Engineer: The target is a bacterial FeoA-like protein, from a family associated with ferrous iron transport. Its site combines helices with an exposed strand edge, and the binder is an antibody Fv.

Target: MNLLEAEEGKEYIVKEILTDDEELNAFLFSLGCYSGEPITVISHLKGGCVVSIKDGRYNMDTDLAKAISI

Starting binder: VH: QVQLVQSGAEVKKPGASVKVSCKAFGYTFTKDFTHWVRQAPGQGLEWVGWISYNQSIRNYAQKFQGRVTMTRDTSISTAYMELSRLRSDDTAVYYCARGERRVLKHSIWGQGTMVTVSS VL: DIQMTQSPSSVSASVGDRVTIACRASESIKKKLNWYQQRPGKAPQLLIYAASNLHSGVPSRFSGSGSGTDFTLTINSLQPEDFATYYCQQGKSSRPTFGGGTKLEIK

Computed backbone of the complex, before any changes:
Amino acid sequence: MNLLEAEEGKEYIVKEILTDDEELNAFLFSLGCYSGEPITVISHLKGGCVVSIKDGRYNMDTDLAKAISI
Amino acid sequence: QVQLVQSGAEVKKPGASVKVSCKAFGYTFTKDFTHWVRQAPGQGLEWVGWISYNQSIRNYAQKFQGRVTMTRDTSISTAYMELSRLRSDDTAVYYCARGERRVLKHSIWGQGTMVTVSS
Amino acid sequence: DIQMTQSPSSVSASVGDRVTIACRASESIKKKLNWYQQRPGKAPQLLIYAASNLHSGVPSRFSGSGSGTDFTLTINSLQPEDFATYYCQQGKSSRPTFGGGTKLEIK
Repeated sequence: MNLLEAEEGKEYIVKEILTDDEELNAFLFSLGCYSGEPITVISHLKGGCVVSIKDGRYNMDTDLAKAISI
Repeated sequence: QVQLVQSGAEVKKPGASVKVSCKAFGYTFTKDFTHWVRQAPGQGLEWVGWISYNQSIRNYAQKFQGRVTMTRDTSISTAYMELSRLRSDDTAVYYCARGERRVLKHSIWGQGTMVTVSS
Repeated sequence: DIQMTQSPSSVSASVGDRVTIACRASESIKKKLNWYQQRPGKAPQLLIYAASNLHSGVPSRFSGSGSGTDFTLTINSLQPEDFATYYCQQGKSSRPTFGGGTKLEIK
């Protein structure tokens, strides 16, 4: 399943990041978003979701949220 | 070199929305993030948020969550910031800036866009 | 968020003077501290990045130092064009924050 399917407020563990953009992946890693790390969807939005990663909150678009398996 | 050119000044009433544009010119293709920083008259600099180069991920300052939306149109090298439900204390010059993600330095700034919110 | 505290809030000085401006972070930001100059009515301009590196075209009379939580900007032999407001900014976290600014005025 991916972040778009996540229950709001429930902590999941990132399984893998399914993008082919190395620079984006390195950036996500620097935030603490990579395999084995916790992630929580705070709210679902019309064009994506707000996620919590290591006390940071980020707005992810639909395509990125689909690419993060949990 | 890269130059950022912003849209013109706006005058709005409370409750309205404003959308500011920031167009990049230059030869170098970059994966820099676009930051938005505002400055109320006589005040310091306040970070509003950033948007990634491919617009897949955004980060907004807490006080703007739910009121700000940042977007990009890469086909015309333009970033946008839209701020809704305007209040008088949103009156400020809004700057776009670009810089390297790893150092979060803002090496290139737009000229600023004055947004005035008054009844 | 990481709070950035600048001191002093303003300073009066003469052409030729040496001025030091301080910036303190609420937690360690290592060397991820930038300095900006803003002249009245203009956009800010990057002076120093990563605590001590001069941005391209910045005169050598500007220098930065520090690591961890305490940082300084030093301007040696002030010139008329240096009278402006100076801001520090941390680039450690994904949510950059600015100091409150230091206004450098002619005495």

Analyst: Every structure and outcome here is computed, and none is measured. H: and L: mark the heavy and light chains, each numbered sequentially, while target residues have no prefix. Heavy-chain CDR2 pairs its backbone with N59 and D61, and its side chains meet F27, Y58 and M60. Each design modifies the parent sequence, meaning the best so far.

Engineer: Take F to V at position H:33 and S to Q at H:56. H:F33 touches F27, while H:S56 touches L64 and pairs with D61's backbone. Does this cost us binding?

Analyst: Yes, predicted binding falls. Valine still reaches F27 and glutamine adds a hydrogen bond to D61, but the salt bridge from H:K31 to D21 disappears, as does H:I57's contact with M60. Those losses may outweigh the gains, though neither edit is isolated.

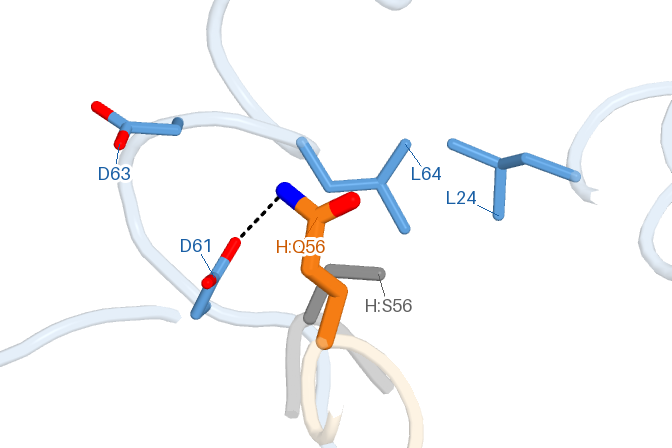
S to Q at H:56 near D61 and L64, with the old side chain gray, the new one orange and target residues blue. In every panel, a dashed line is a polar contact in that particular model; only those that persist from model to model count as bonds in the text.

Engineer: L:S94 rests against Y58 and hydrogen-bonds to it. Is S to R at position L:94 worth it?

Analyst: Probably not; binding is predicted to fall. Arginine touches L31 and Y58 and bonds to S30 instead. A long, charged residue may suit this rather hydrophobic spot poorly.

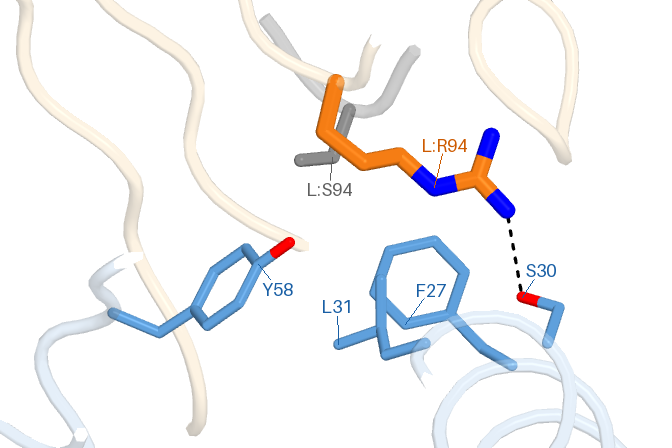
S to R at L:94, with S30, L31 and Y58.

Engineer: H:W50 spans F27 and Y58, and H:N59 touches Y58. After W to Y at H:50 and N to S at H:59, does binding go down?

Analyst: Yes, it goes down in the prediction. Serine retains Y58, but tyrosine reaches only F27. Its smaller ring may be unable to bridge both aromatics, although serine could share the blame.

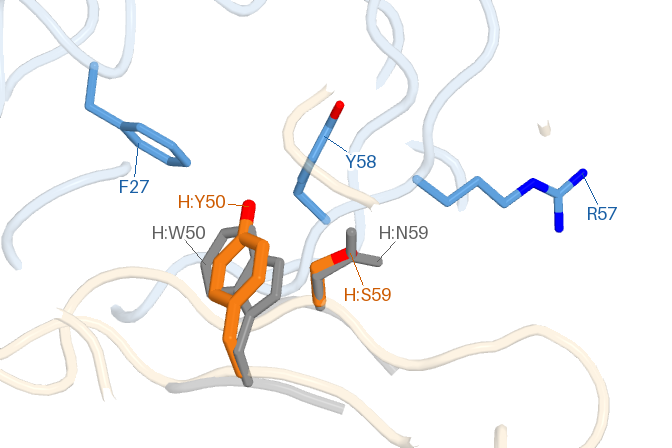
W to Y at H:50 and N to S at H:59, with F27 and Y58.

Engineer: H:L104 has no persistent target contact. Does L to F at position H:104 strengthen the hold?

Analyst: Yes, modelled binding strengthens, and this becomes the parent sequence. Phenylalanine reaches F27, probably adding favorable aromatic packing.

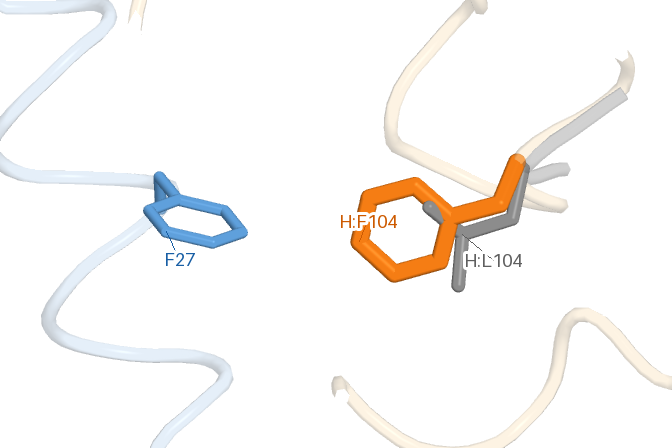
L to F at H:104, beside F27.

Engineer: H:R101 now lies against E23 and F27, forming a salt bridge with E23. Would R to G at H:101 make a stronger or weaker binder?

Analyst: Weaker, by prediction. Glycine keeps no lasting contact, so losing both charge pairing and packing is the likely cause.

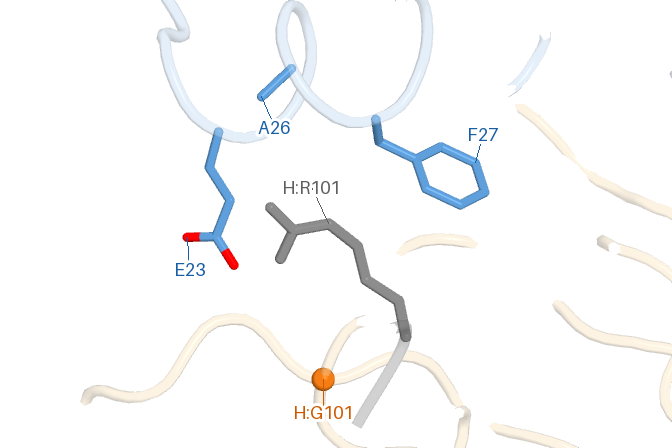
R to G at H:101, with E23 and F27.

Engineer: H:I57 nestles against Y58 and M60. Does I to Y at H:57 lose affinity?

Analyst: Yes, a large loss is predicted. No reliable bound arrangement emerges, so new contacts are unknown. The rigid ring may be too bulky here.

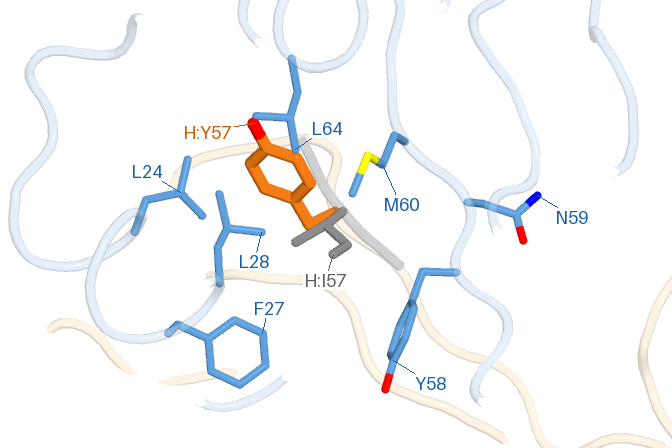
I to Y at H:57, overlaid on the parent's pose near F27, Y58 and M60.

Engineer: H:R58 touches N59 and pairs with its backbone, and L:S94 bonds to Y58. Do R to T at H:58 and S to P at L:94 cost us anything?

Analyst: Yes, computed binding drops. Threonine keeps the backbone pairing and adds a hydrogen bond to N59. Proline touches L31 and Y58 but lacks serine's bond. This design alone cannot separate their effects.

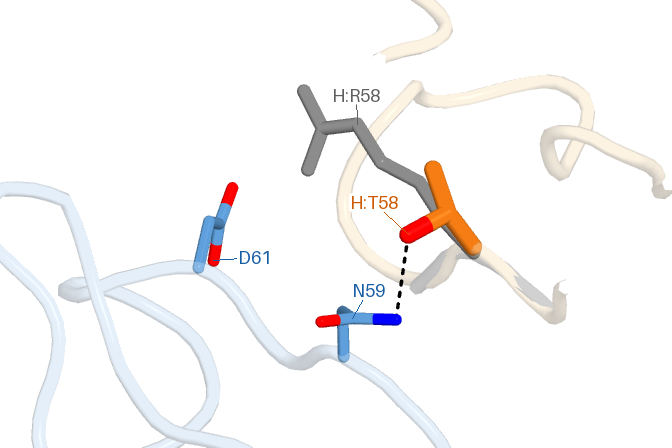
R to T at H:58, with N59 and D61.

Engineer: Is R to T at H:58 worthwhile alone, replacing that same arginine against N59?

Analyst: Probably not; weaker binding is expected. The extra hydrogen bond forms again, but H:I57 trades M60 for F27 and L64, and H:Y60 leaves N59. Threonine's branching near the backbone may disturb its neighbors.

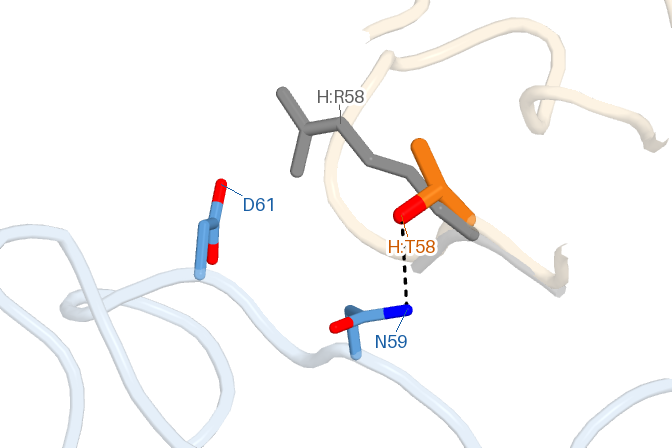
R to T at H:58, beside N59 and D61.

Engineer: Consider Y to V at H:53, S to M at H:56, N to F at H:59 and S to R at L:94. H:Y53 bonds to D21 and L24's backbone, H:S56 meets D61 and L64, and the others touch Y58. Does binding go down?

Analyst: Yes, sharply in the prediction, and the binder cannot be placed with confidence. Valine cannot supply tyrosine's side-chain hydrogen bonds, which may contribute, but any of these edits could matter.

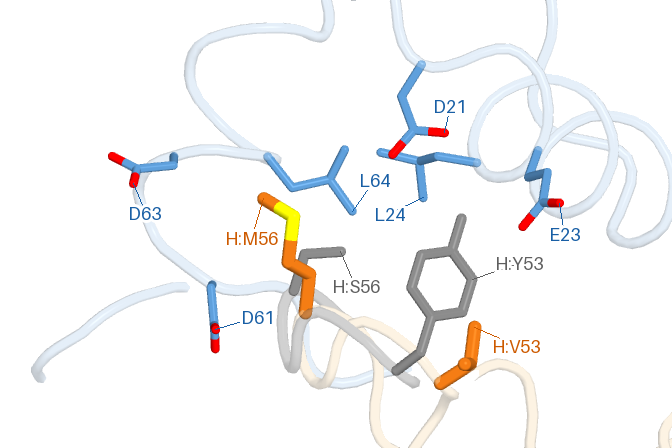
S to M at H:56 and Y to V at H:53, with D21, L24 and D61.

Engineer: Does R to M at H:58, where arginine lies along N59, strengthen the hold?

Analyst: No, modelled binding weakens. Methionine preserves both packing and backbone pairing, so the local contacts don't explain it. H:K31 does lose its salt bridge to D21, a possible indirect cost.

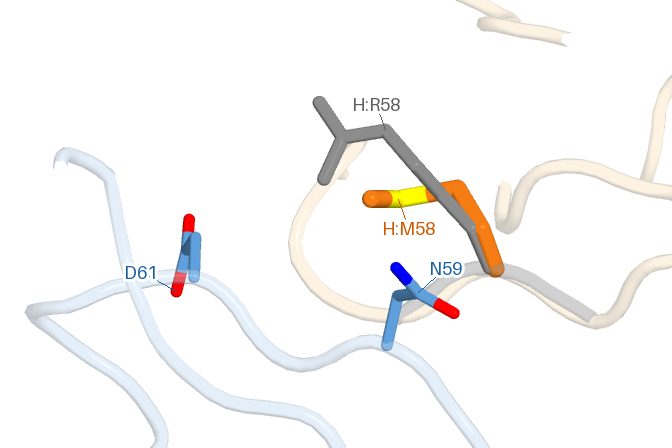
R to M at H:58, with N59 and D61.

Engineer: H:F29 makes no regular target contact, and L:S94 bonds to Y58. With F to Y at H:29 and S to P at L:94, is the binder stronger or weaker?

Analyst: Stronger, as predicted, and both edits enter the parent sequence. H:Y29 stays off the target, while L:P94 sits against L31 and Y58. Proline's compact, nonpolar ring plausibly suits that patch, though tyrosine could help indirectly.

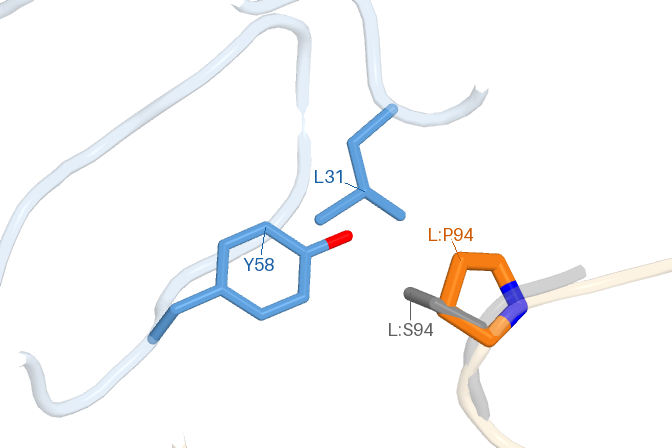
S to P at L:94, with L31 and Y58.

Engineer: H:I57 touches Y58 and M60, and H:R58 touches N59. Does combining I to M at H:57 with R to T at H:58 lose affinity?

Analyst: Yes, predicted affinity falls. Methionine keeps isoleucine's partners and adds F27, L28 and L64. Threonine bonds to N59, but H:Y60 again leaves that residue. Given its earlier result, threonine is the likelier liability.

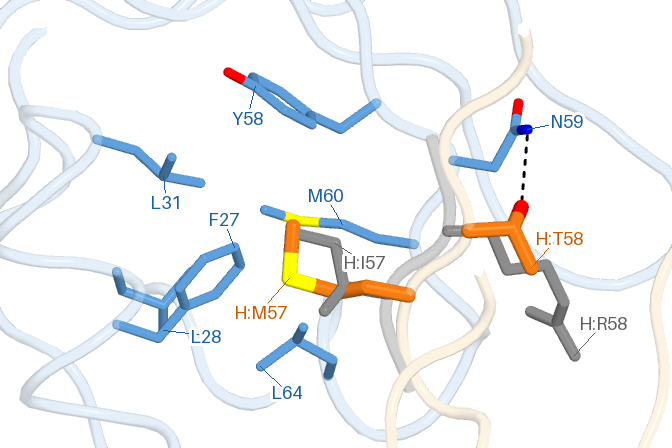
I to M at H:57 and R to T at H:58, with F27, Y58, N59 and M60.

Engineer: Take K to Q at H:31, F to E at H:33, Y to R at H:53 and S to T at H:56. H:K31 meets D21 and E23, H:F33 meets F27, H:Y53 bonds to D21 and L24, and H:S56 meets D61 and L64. Is there a cost?

Analyst: Yes, a large predicted loss. Glutamine only grazes E23, arginine forms a salt bridge with E23, glutamate lies against F27, and threonine retains D61 and L64. Abandoning D21 and putting a negative charge against a hydrophobic ring are both plausible causes.

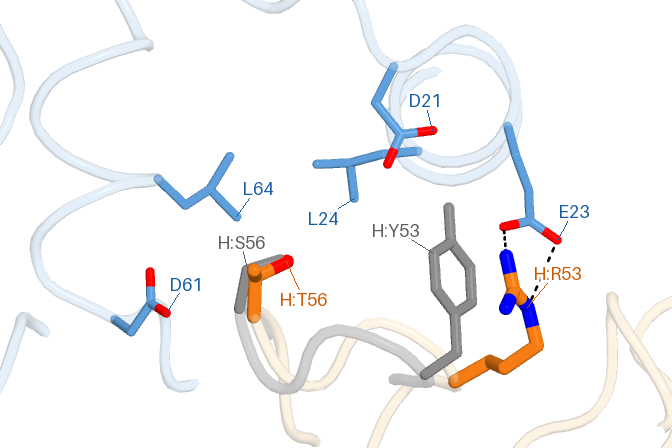
S to T at H:56 and Y to R at H:53, with D21, E23 and D61.

Engineer: H:R58 still lies along N59 in the current parent sequence. Is R to T at H:58 alone worth it here?

Analyst: Probably not; binding is predicted to fall steeply. Threonine bonds to N59, but H:I57 again trades away M60, and H:K31 switches its salt bridge from D21 to E23. Those shifts may be the cost. The loss is milder with H:M57 present, suggesting that methionine partly compensates.

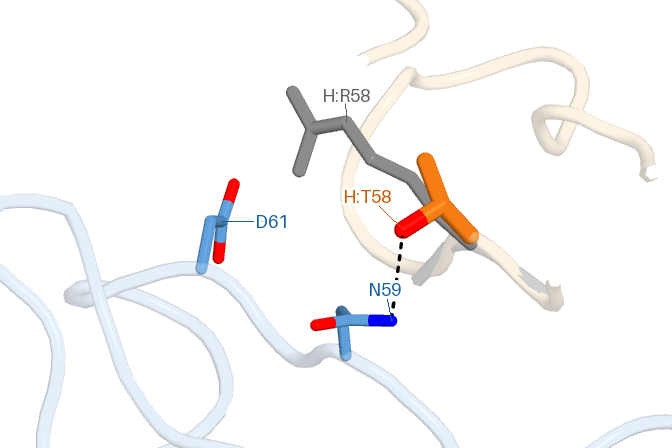
R to T at H:58, near N59 and D61.

Engineer: Consider S to H at H:56, R to S at H:58, F to Y at H:104 and R to S at L:95. H:S56 meets D61 and L64, H:R58 meets N59, H:F104 now just brushes F27, and L:R95 has no stable contact. Does binding go down?

Analyst: No, computed binding goes up, and all four edits join the parent sequence. Both backbone pairings persist. Histidine fits against L24, D61, D63 and L64 and adds a hydrogen bond to D61. H:Y104 brushes F27, and L:S95 stays clear. Elsewhere, H:N54 bonds to D21 and H:I57 reaches F27. Histidine's polar ring may suit this mixed acidic and hydrophobic surface, but no single edit can take the credit.

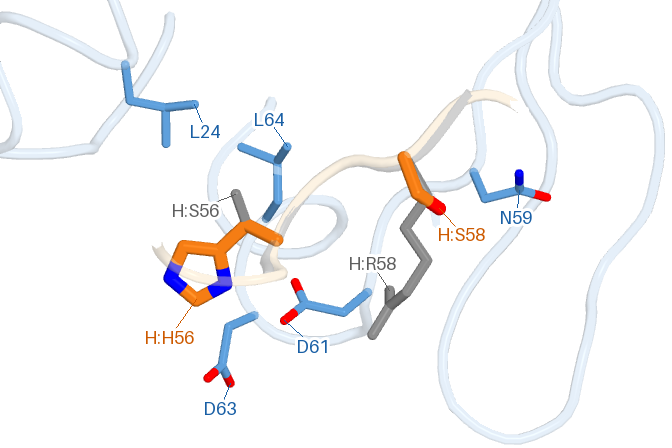
S to H at H:56 and R to S at H:58, with L24, N59, D61, D63 and L64.

Engineer: H:I57 now touches F27, Y58 and M60. Does I to Q at H:57 strengthen the hold?

Analyst: No, predicted binding is far weaker, with no dependable placement on the target. Burying a polar amide among those hydrophobic residues is probably costly.

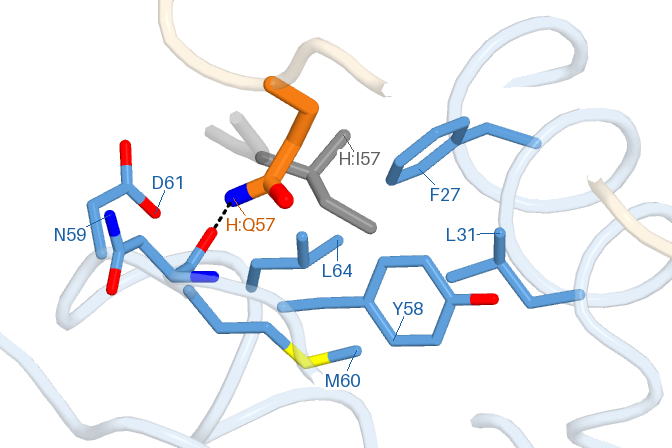
I to Q at H:57, with F27, Y58 and M60.

Engineer: Which design is best overall?

Analyst: The one carrying H:Y29, H:H56, H:S58, H:Y104, L:P94 and L:S95. It is predicted to bind far better than the start, with a confidently modelled interface.

Final binder: VH: QVQLVQSGAEVKKPGASVKVSCKAFGYTYTKDFTHWVRQAPGQGLEWVGWISYNQHISNYAQKFQGRVTMTRDTSISTAYMELSRLRSDDTAVYYCARGERRVYKHSIWGQGTMVTVSS VL: DIQMTQSPSSVSASVGDRVTIACRASESIKKKLNWYQQRPGKAPQLLIYAASNLHSGVPSRFSGSGSGTDFTLTINSLQPEDFATYYCQQGKSPSPTFGGGTKLEIK

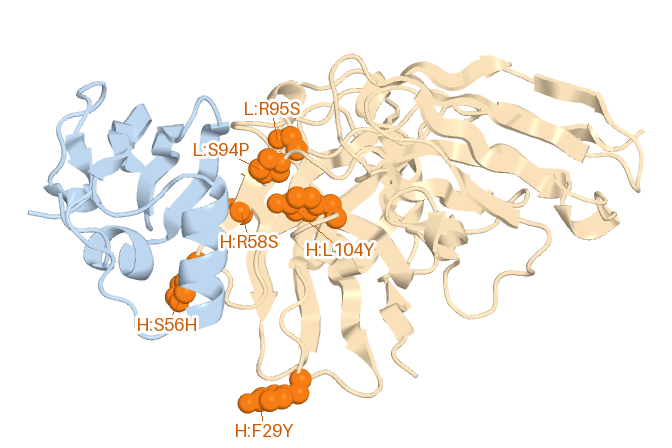
The whole final complex, with the target pale blue, the binder pale orange and side chains that differ from the start as orange spheres.

Engineer: What does this target want from a binder?

Analyst: The predictions favor backbone pairing from H:56 and H:58 to D61 and N59, beside hydrophobic cover for F27, Y58 and M60. That cover comes from aromatics at H:33 and H:50 and a nonpolar, nonaromatic residue at H:57, with an aromatic at H:104 on the fringe. Around it, they favor positive H:K31 and H:R101 facing D21 and E23, and hydrogen bonds from H:Y53. Histidine at H:56, serine at H:58 and proline at L:94 are favored too, though only as parts of combinations.

They disfavor tyrosine or glutamine at H:57, threonine or methionine at H:58, glycine at H:101 and arginine at L:94. An added hydrogen bond is not enough by itself, particularly when contacts with D21 or M60 are lost elsewhere.